Side chains at an antibody interface with a PB1 domain

The target was the PB1 domain of the NADPH oxidase activator from Dictyostelium discoideum. The site was a helix and the acidic strands and loops beside it, and the binder was an antibody Fv. Every structure and binding outcome here was computed, and none was measured.

The target sequence: KITLKVFYKDRRLIQIPVPCNLSTFIQKIELKFEITISDKFSLSFQLDGEENEINSQVQLDKMICMEINEINVKDI

The starting antibody: VH: QVHLQQSGAELMKPGASVKISCKATGYTGTRYFLEWVKQRPGHGLEWLGEIMMHGDFIHYNEKFKGKATFTTDTSSNTAYMQLSSLTSEDSAVYYCSRGLGTRGMDYWGQGTSVTVSS VL: DIVMTQATPSIPVTPGESVSISCRSNKSPLNPNRERRLYWFLQRPGQSPRLLIFRLSNRASGVPDRFSGSGSGTAFTLRISRVEAADVGIYFCLQVFNDLPTFGAGTKLELK

Predicted complex (target, then binder):
């Protein structure tokens, strides 16, 4: 397990398994913030000063392997 | 400054294998991604895949899975790509590049020419 | 399979002119409201590619403002104003679609 700092209007903590399926990752955010993640939301992490969107299993795996633990959720 | 230094040109026989290297310097972080790109005249540029230095992550272009194999030596910040069962279609210049974030491939090695002769 | 088409293989120019280089994709991103992962590179003779434009319209560090990227749907353009001799080379577009980077075949910019 790892702990992530997730920001959507405020900062909250979630725990995810390693490895983590994209669907499980999204579900934990949905439960924590009481929202439904859709095409109107952007999930991202910072790498090298740039935002990197998490929209695939590949991107989620990259974040976890980079040991990045801060995630932004934004309304599009 | 990020710098990627690749190994020198290779002249190879069909059926052989070749391993080329990409040594990274000037990185400020511990984990980063390197991309491998093939350039052949008349075929443009093709992305072969990516590997993480200092981590356990590899993503191959399915087209080159089995042809290309990526490894790293983290103690020397060096990534390797091995090409197996060489044919004339593998004759190309191969580049390593800094990983694909939202910026994409912003630093490139100088390229390594591989020539497969009959 | 995604295909990135640069229909014009070569464009002759005179220094000081403006030029546009086109790139088309046979596929749109799954969600058109999300960030466009489209990039432009220049490869000067005898050199490695250099990133010029990332995410459709953002200039990479050290790229002068006479380079600009634009586009919508499946059609994309790199515009170069006041072309200089150092701008000669091959320009490639790149789209990342479903985590697969795909390059166009390139457009050569050459002096008349």
């Amino acid at each position: 397990k790892i702990t992530l700092k997730v920001f959507y209007k405020d900062r909250r903590l979630i725990q995810i398994p390693v490895p983590c399926n994209l669907s499980t990752f999204i579900q934990k955010i949905e439960l924590k913030f009481e929202i439904t993640i859709s095409d109107k939301f952007s999930l991202s992490f910072q790498l090298d000063g740039e935002e990197n969107e998490i929209n695939s299993q590949v991107q989620l795996d990259k974040m976890i392997c980079m040991e990045i633990n801060e995630i932004n959720v934004k309304d599009i | 400054q990020v710098h990627l230094q690749q190994s020198g040109a290779e002249l190879m026989k069909p059926g052989a294998s070749v391993k080329i290297s990409c040594k990274a310097t000037g990185y400020t972080g511990t984990r980063y991604f390197l991309e491998w790109v093939k350039q052949r005249p008349g075929h443009g540029l093709e992305w072969l895949g990516e590997i993480m230095m200092h981590g356990d992550f590899i993503h191959y272009n399915e087209k080159f899975k089995g042809k290309a194999t990526f490894t790293t030596d983290t103690s020397s910040n060096t990534a390797y790509m091995q090409l197996s069962s060489l044919t004339s279609e593998d004759s190309a210049v191969y580049y390593c590049s800094r990983g694909l974030g939202t910026r994409g491939m912003d630093y490139w090695g100088q390229g390594t020419s591989v020539t497969v002769s009959s | 399979d995604i295909v990135m088409t640069q229909a014009t293989p070569s464009i002759p120019v005179t220094p000081g002119e403006s030029v546009s280089i086109s790139c088309r994709s046979n596929k749109s991103p799954l969600n058109p409201n999300r960030e466009r992962r489209l990039y432009w590179f220049l490869q000067r003779p005898g050199q490695s590619p250099r990133l010029l434009i990332f995410r459709l319209s953002n200039r990479a560090s050290g790229v002068p403002d006479r380079f600009s990227g634009s586009g919508s749907g499946t059609a994309f353009t790199l515009r170069i104003s006041r072309v200089e001799a150092a701008d000669v080379g091959i320009y490639f577009c790149l789209q990342v679609f479903n985590d697969l980077p795909t390059f166009g075949a390139g457009t050569k910019l050459e002096l008349k």

HC and LC mark the antibody's heavy and light chains, each numbered sequentially, and residues without a chain label belong to the target. Each mutant was compared with the best design so far, the reference.

The first mutant combined T to V at HC position 102 with D to N at LC position 99. What the pair did, basically, was sharply reduce predicted binding. HC T102 had grazed E50 and N52, while LC D99 had hydrogen-bonded to S56 and rested against V58. The mutant could not be placed reliably, and neither replacement could be blamed alone.

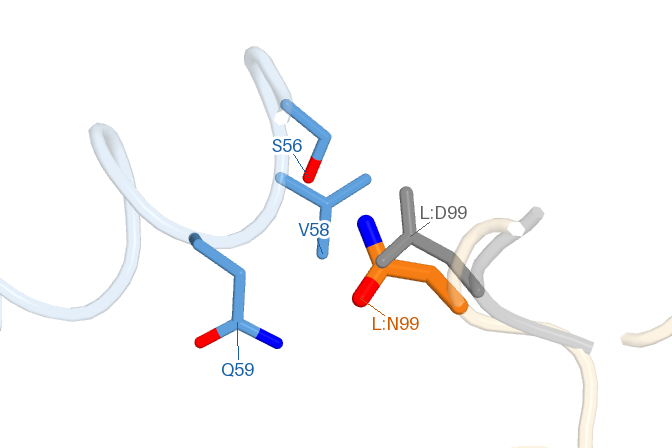
D to N at LC position 99, overlaid on the earlier pose near S56, V58 and Q59, with the old side chain gray, the new orange and the target blue. Dashes in these pictures mark polar contacts in a single prediction; the text follows the consensus of the predictions, so the two can differ.

For R to D at HC position 31, predicted affinity fell steeply. The arginine had formed a salt bridge with E67 and a hydrogen bond to the C65 backbone. No dependable pose emerged, but an acid facing E67 plausibly turned attraction into repulsion.

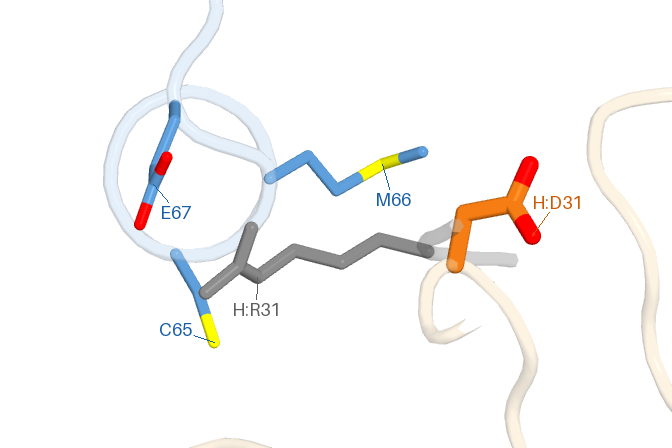
R to D at HC position 31, near C65, M66 and E67.

For predicted binding, T to R at HC position 30 was beneficial. Neither side chain held a steady contact, although LC R34 gained contacts with I76 and the D39 backbone. Extra positive charge may have suited this acidic surface, but no direct contact explained the gain. This mutant became the reference.

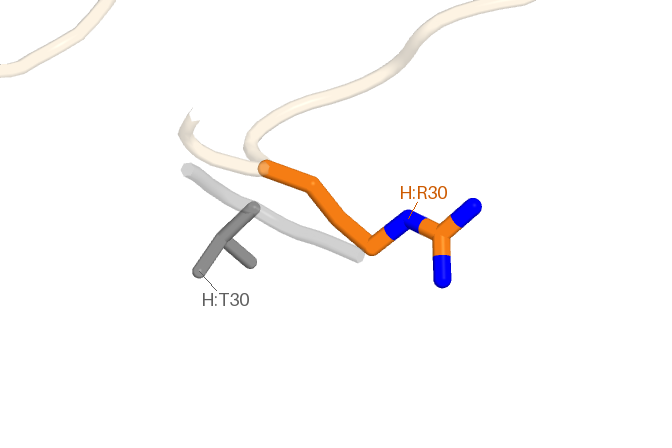
T to R at HC position 30, with no target residue close enough to draw.

Next came G to L at HC position 101, in the third heavy-chain binding loop. The computed verdict was an improved binder. Glycine had only brushed L47 and N52, whereas leucine packed against both and against F45. Covering that hydrophobic strand surface probably drove the gain, though neighboring contacts also shifted. The leucine was carried forward.

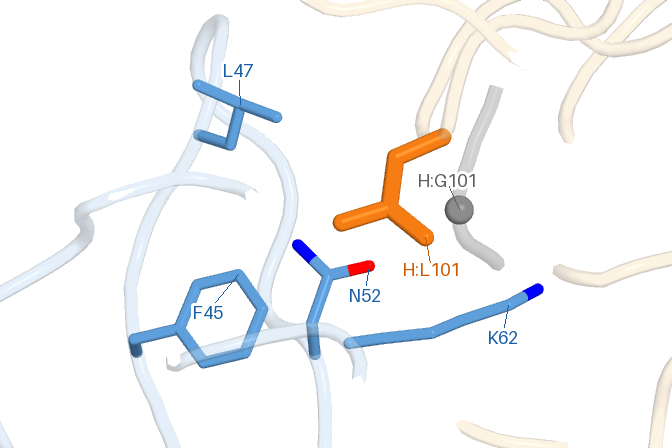
G to L at HC position 101, near F45, L47, N52 and K62.

Under T to E at HC position 102 together with R to L at LC position 55, predicted binding was far worse. The threonine had touched L47, D48 and E50; the glutamate instead met N52 and the E53 backbone. LC R55 had packed on E50 and hydrogen-bonded to N52, while leucine hardly reached E50. Adding an acid and removing a base probably suited this acidic strand poorly, though their effects were not separated.

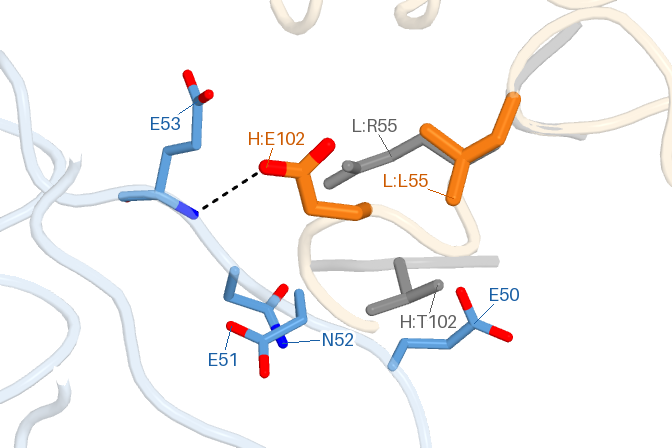
T to E at HC position 102 and R to L at LC position 55, near E50, E51, N52 and E53, with the old binder overlaid on the new pose.

What F to Y at HC position 57 did was leave predicted binding about as it was. Phenylalanine had lain against V58, D61, K62 and C65 on the helix. Tyrosine kept all but V58, so its ring apparently did much the same job. The reference kept phenylalanine.

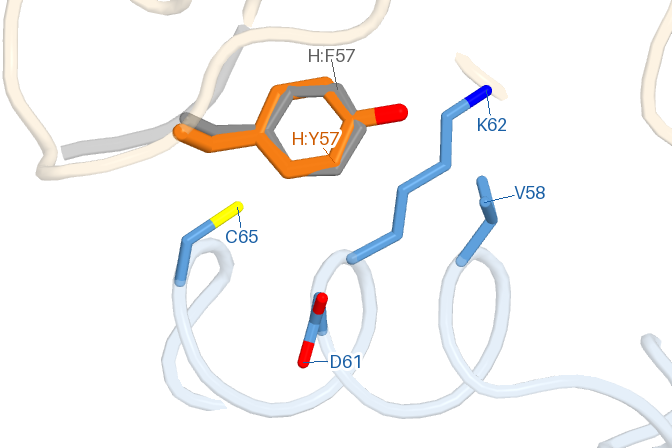
F to Y at HC position 57, near V58, D61, K62 and C65.

For R to K at LC position 36, predicted affinity stayed roughly level. Arginine had formed a salt bridge with E50, and lysine made no lasting contact. That particular bridge seemed dispensable, at least with the charge preserved. The reference was unchanged.

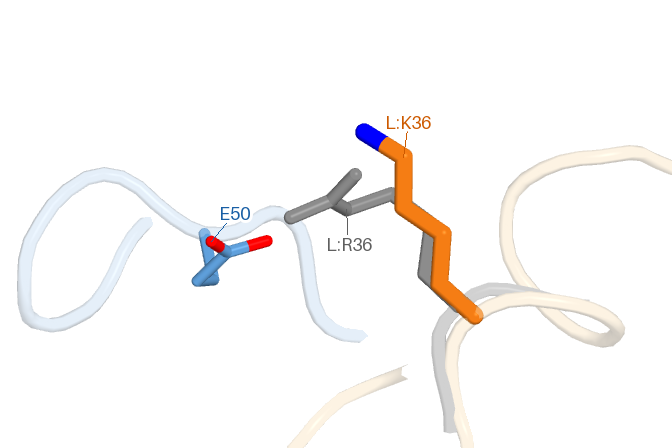
R to K at LC position 36, near E50.

For predicted binding, F to D at HC position 57 was strongly detrimental. The ring that had lain along the helix was gone, and the mutant found no reliable pose. A short acid would likely cover little of that surface and sit uneasily near D61.

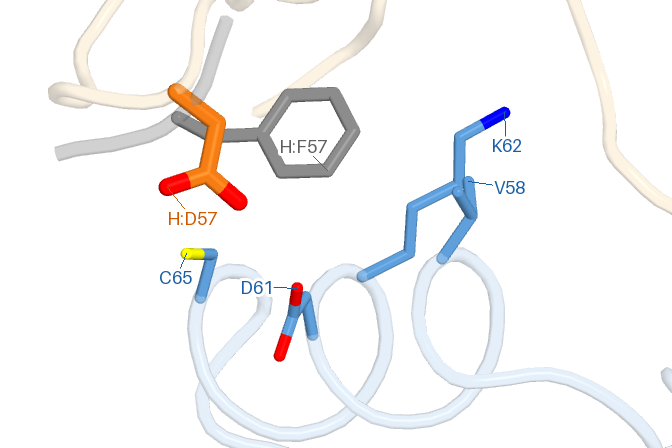
F to D at HC position 57, near V58, D61, K62 and C65.

Then came D to G at LC position 99. The computed verdict was a badly impaired binder. Aspartate had hydrogen-bonded to S56 and Q59 and packed on V58, but glycine merely grazed Q59. New contacts elsewhere did not compensate, suggesting that this side chain anchored the start of the helix.

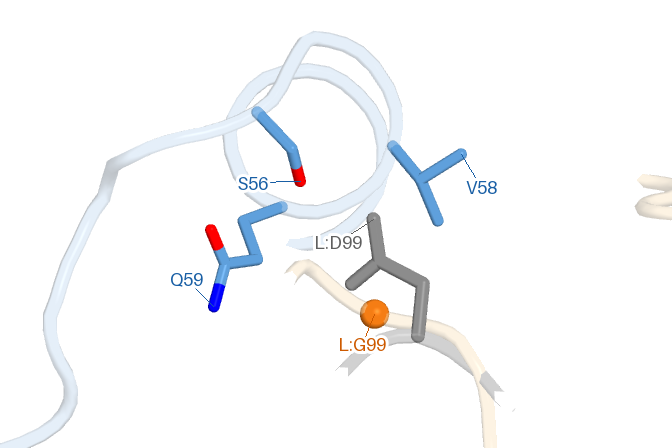
D to G at LC position 99, near S56, V58 and Q59.

Under F to K at HC position 57, predicted binding was much worse. Again no trustworthy pose replaced the ring's packing on the helix. With both charges faring badly, the position seemed to need a broad, uncharged surface.

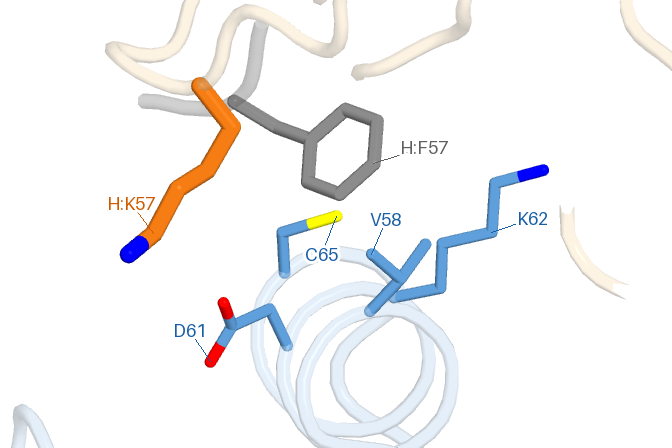
F to K at HC position 57, overlaid on the earlier pose near V58, D61, K62 and C65.

N to K at LC position 31 left predicted binding essentially where it was. Asparagine had hydrogen-bonded to E53. The longer lysine bonded to N55 and the F41 backbone and touched I76, apparently an even trade. It was not adopted.

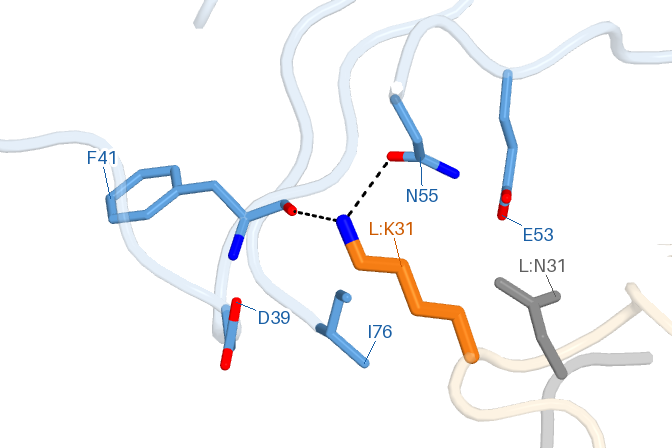
N to K at LC position 31, near D39, F41, E53, N55 and I76.

For R to F at LC position 36, predicted affinity fell. The salt bridge to E50 disappeared, and the ring found no steady partner. Since lysine had lost the same bridge harmlessly, the cost probably came from losing positive charge or from fitting a ring there.

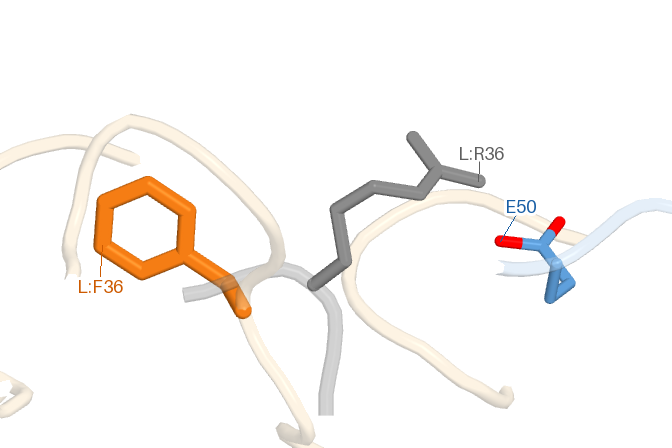
R to F at LC position 36, near E50.

For predicted binding, F to L at HC position 57 was highly detrimental. Of the ring's partners on the helix, leucine kept only D61, and HC R31 and HC F33 lost their packing on M66. Being hydrophobic was apparently not enough without the ring's size and flat shape.

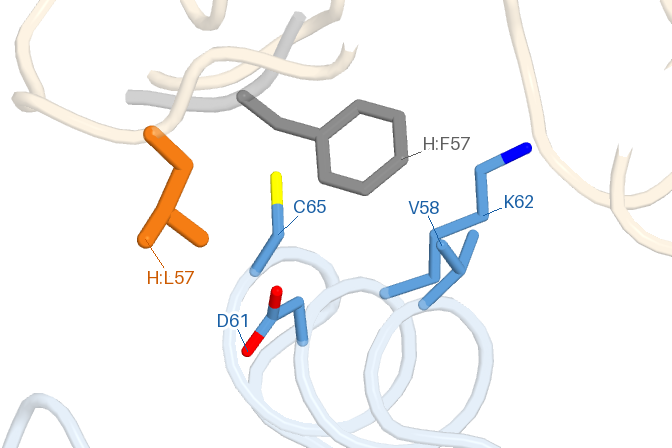
F to L at HC position 57, near V58, D61, K62 and C65.

Another mutant paired L to N at HC position 100 with N to L at LC position 33. The computed verdict was a better binder. HC position 100 made no steady contact before or after. LC position 33 went from none to packing on E51 and E53, presumably along their carbon stems, and HC T102 gained a hydrogen bond to D48. Neither replacement was tried alone, so the credit belonged to the pair, and both entered the reference.

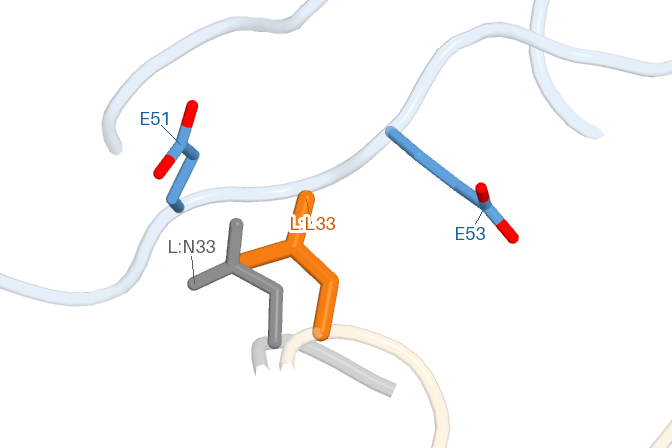
N to L at LC position 33, near E51 and E53.

Under F to L at HC position 33 plus M to A at HC position 52, predicted binding was about the same. Leucine kept the phenylalanine's contacts with K62 and M66 but lost C65. Alanine only skimmed C65 and M66, where methionine had packed. New hydrogen bonds to the L47 and E51 backbones may have offset the losses. The reference stood.

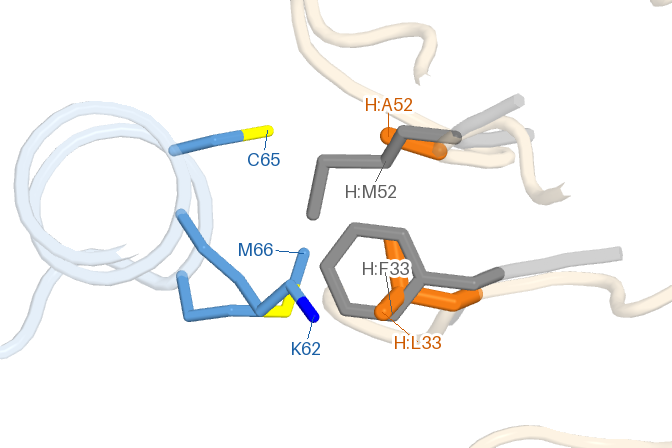
F to L at HC position 33 and M to A at HC position 52, near K62, C65 and M66.

The best design therefore carried HC R30, HC N100, HC L101 and LC L33. It was predicted to bind far better than the start, with a confidently modelled interface. In that model, HC R30 had taken over the salt bridge to E67, and HC R31 packed on M66.

Its sequence: VH: QVHLQQSGAELMKPGASVKISCKATGYTGRRYFLEWVKQRPGHGLEWLGEIMMHGDFIHYNEKFKGKATFTTDTSSNTAYMQLSSLTSEDSAVYYCSRGNLTRGMDYWGQGTSVTVSS VL: DIVMTQATPSIPVTPGESVSISCRSNKSPLNPLRERRLYWFLQRPGQSPRLLIFRLSNRASGVPDRFSGSGSGTAFTLRISRVEAADVGIYFCLQVFNDLPTFGAGTKLELK

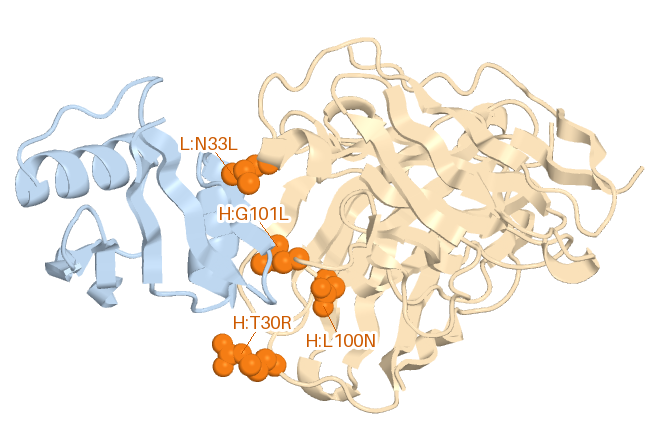
The final complex, with the target pale blue, the binder pale orange and the side chains that differ from the start as orange spheres.

Overall, the predictions favored an aromatic ring at HC position 57 against the helix, a leucine at HC position 101 over F45 and L47, and an aspartate at LC position 99 bonding to S56 and Q59. They favored arginines at HC positions 30 and 31 near E67, and a basic residue at LC position 36 near E50. HC N100 and LC L33 were supported only as a pair, while HC positions 33 and 52 tolerated shrinking together.

The predictions argued against a charged residue or leucine at HC position 57, glycine at LC position 99, phenylalanine at LC position 36, and making the binder more negative opposite the target's acidic patches.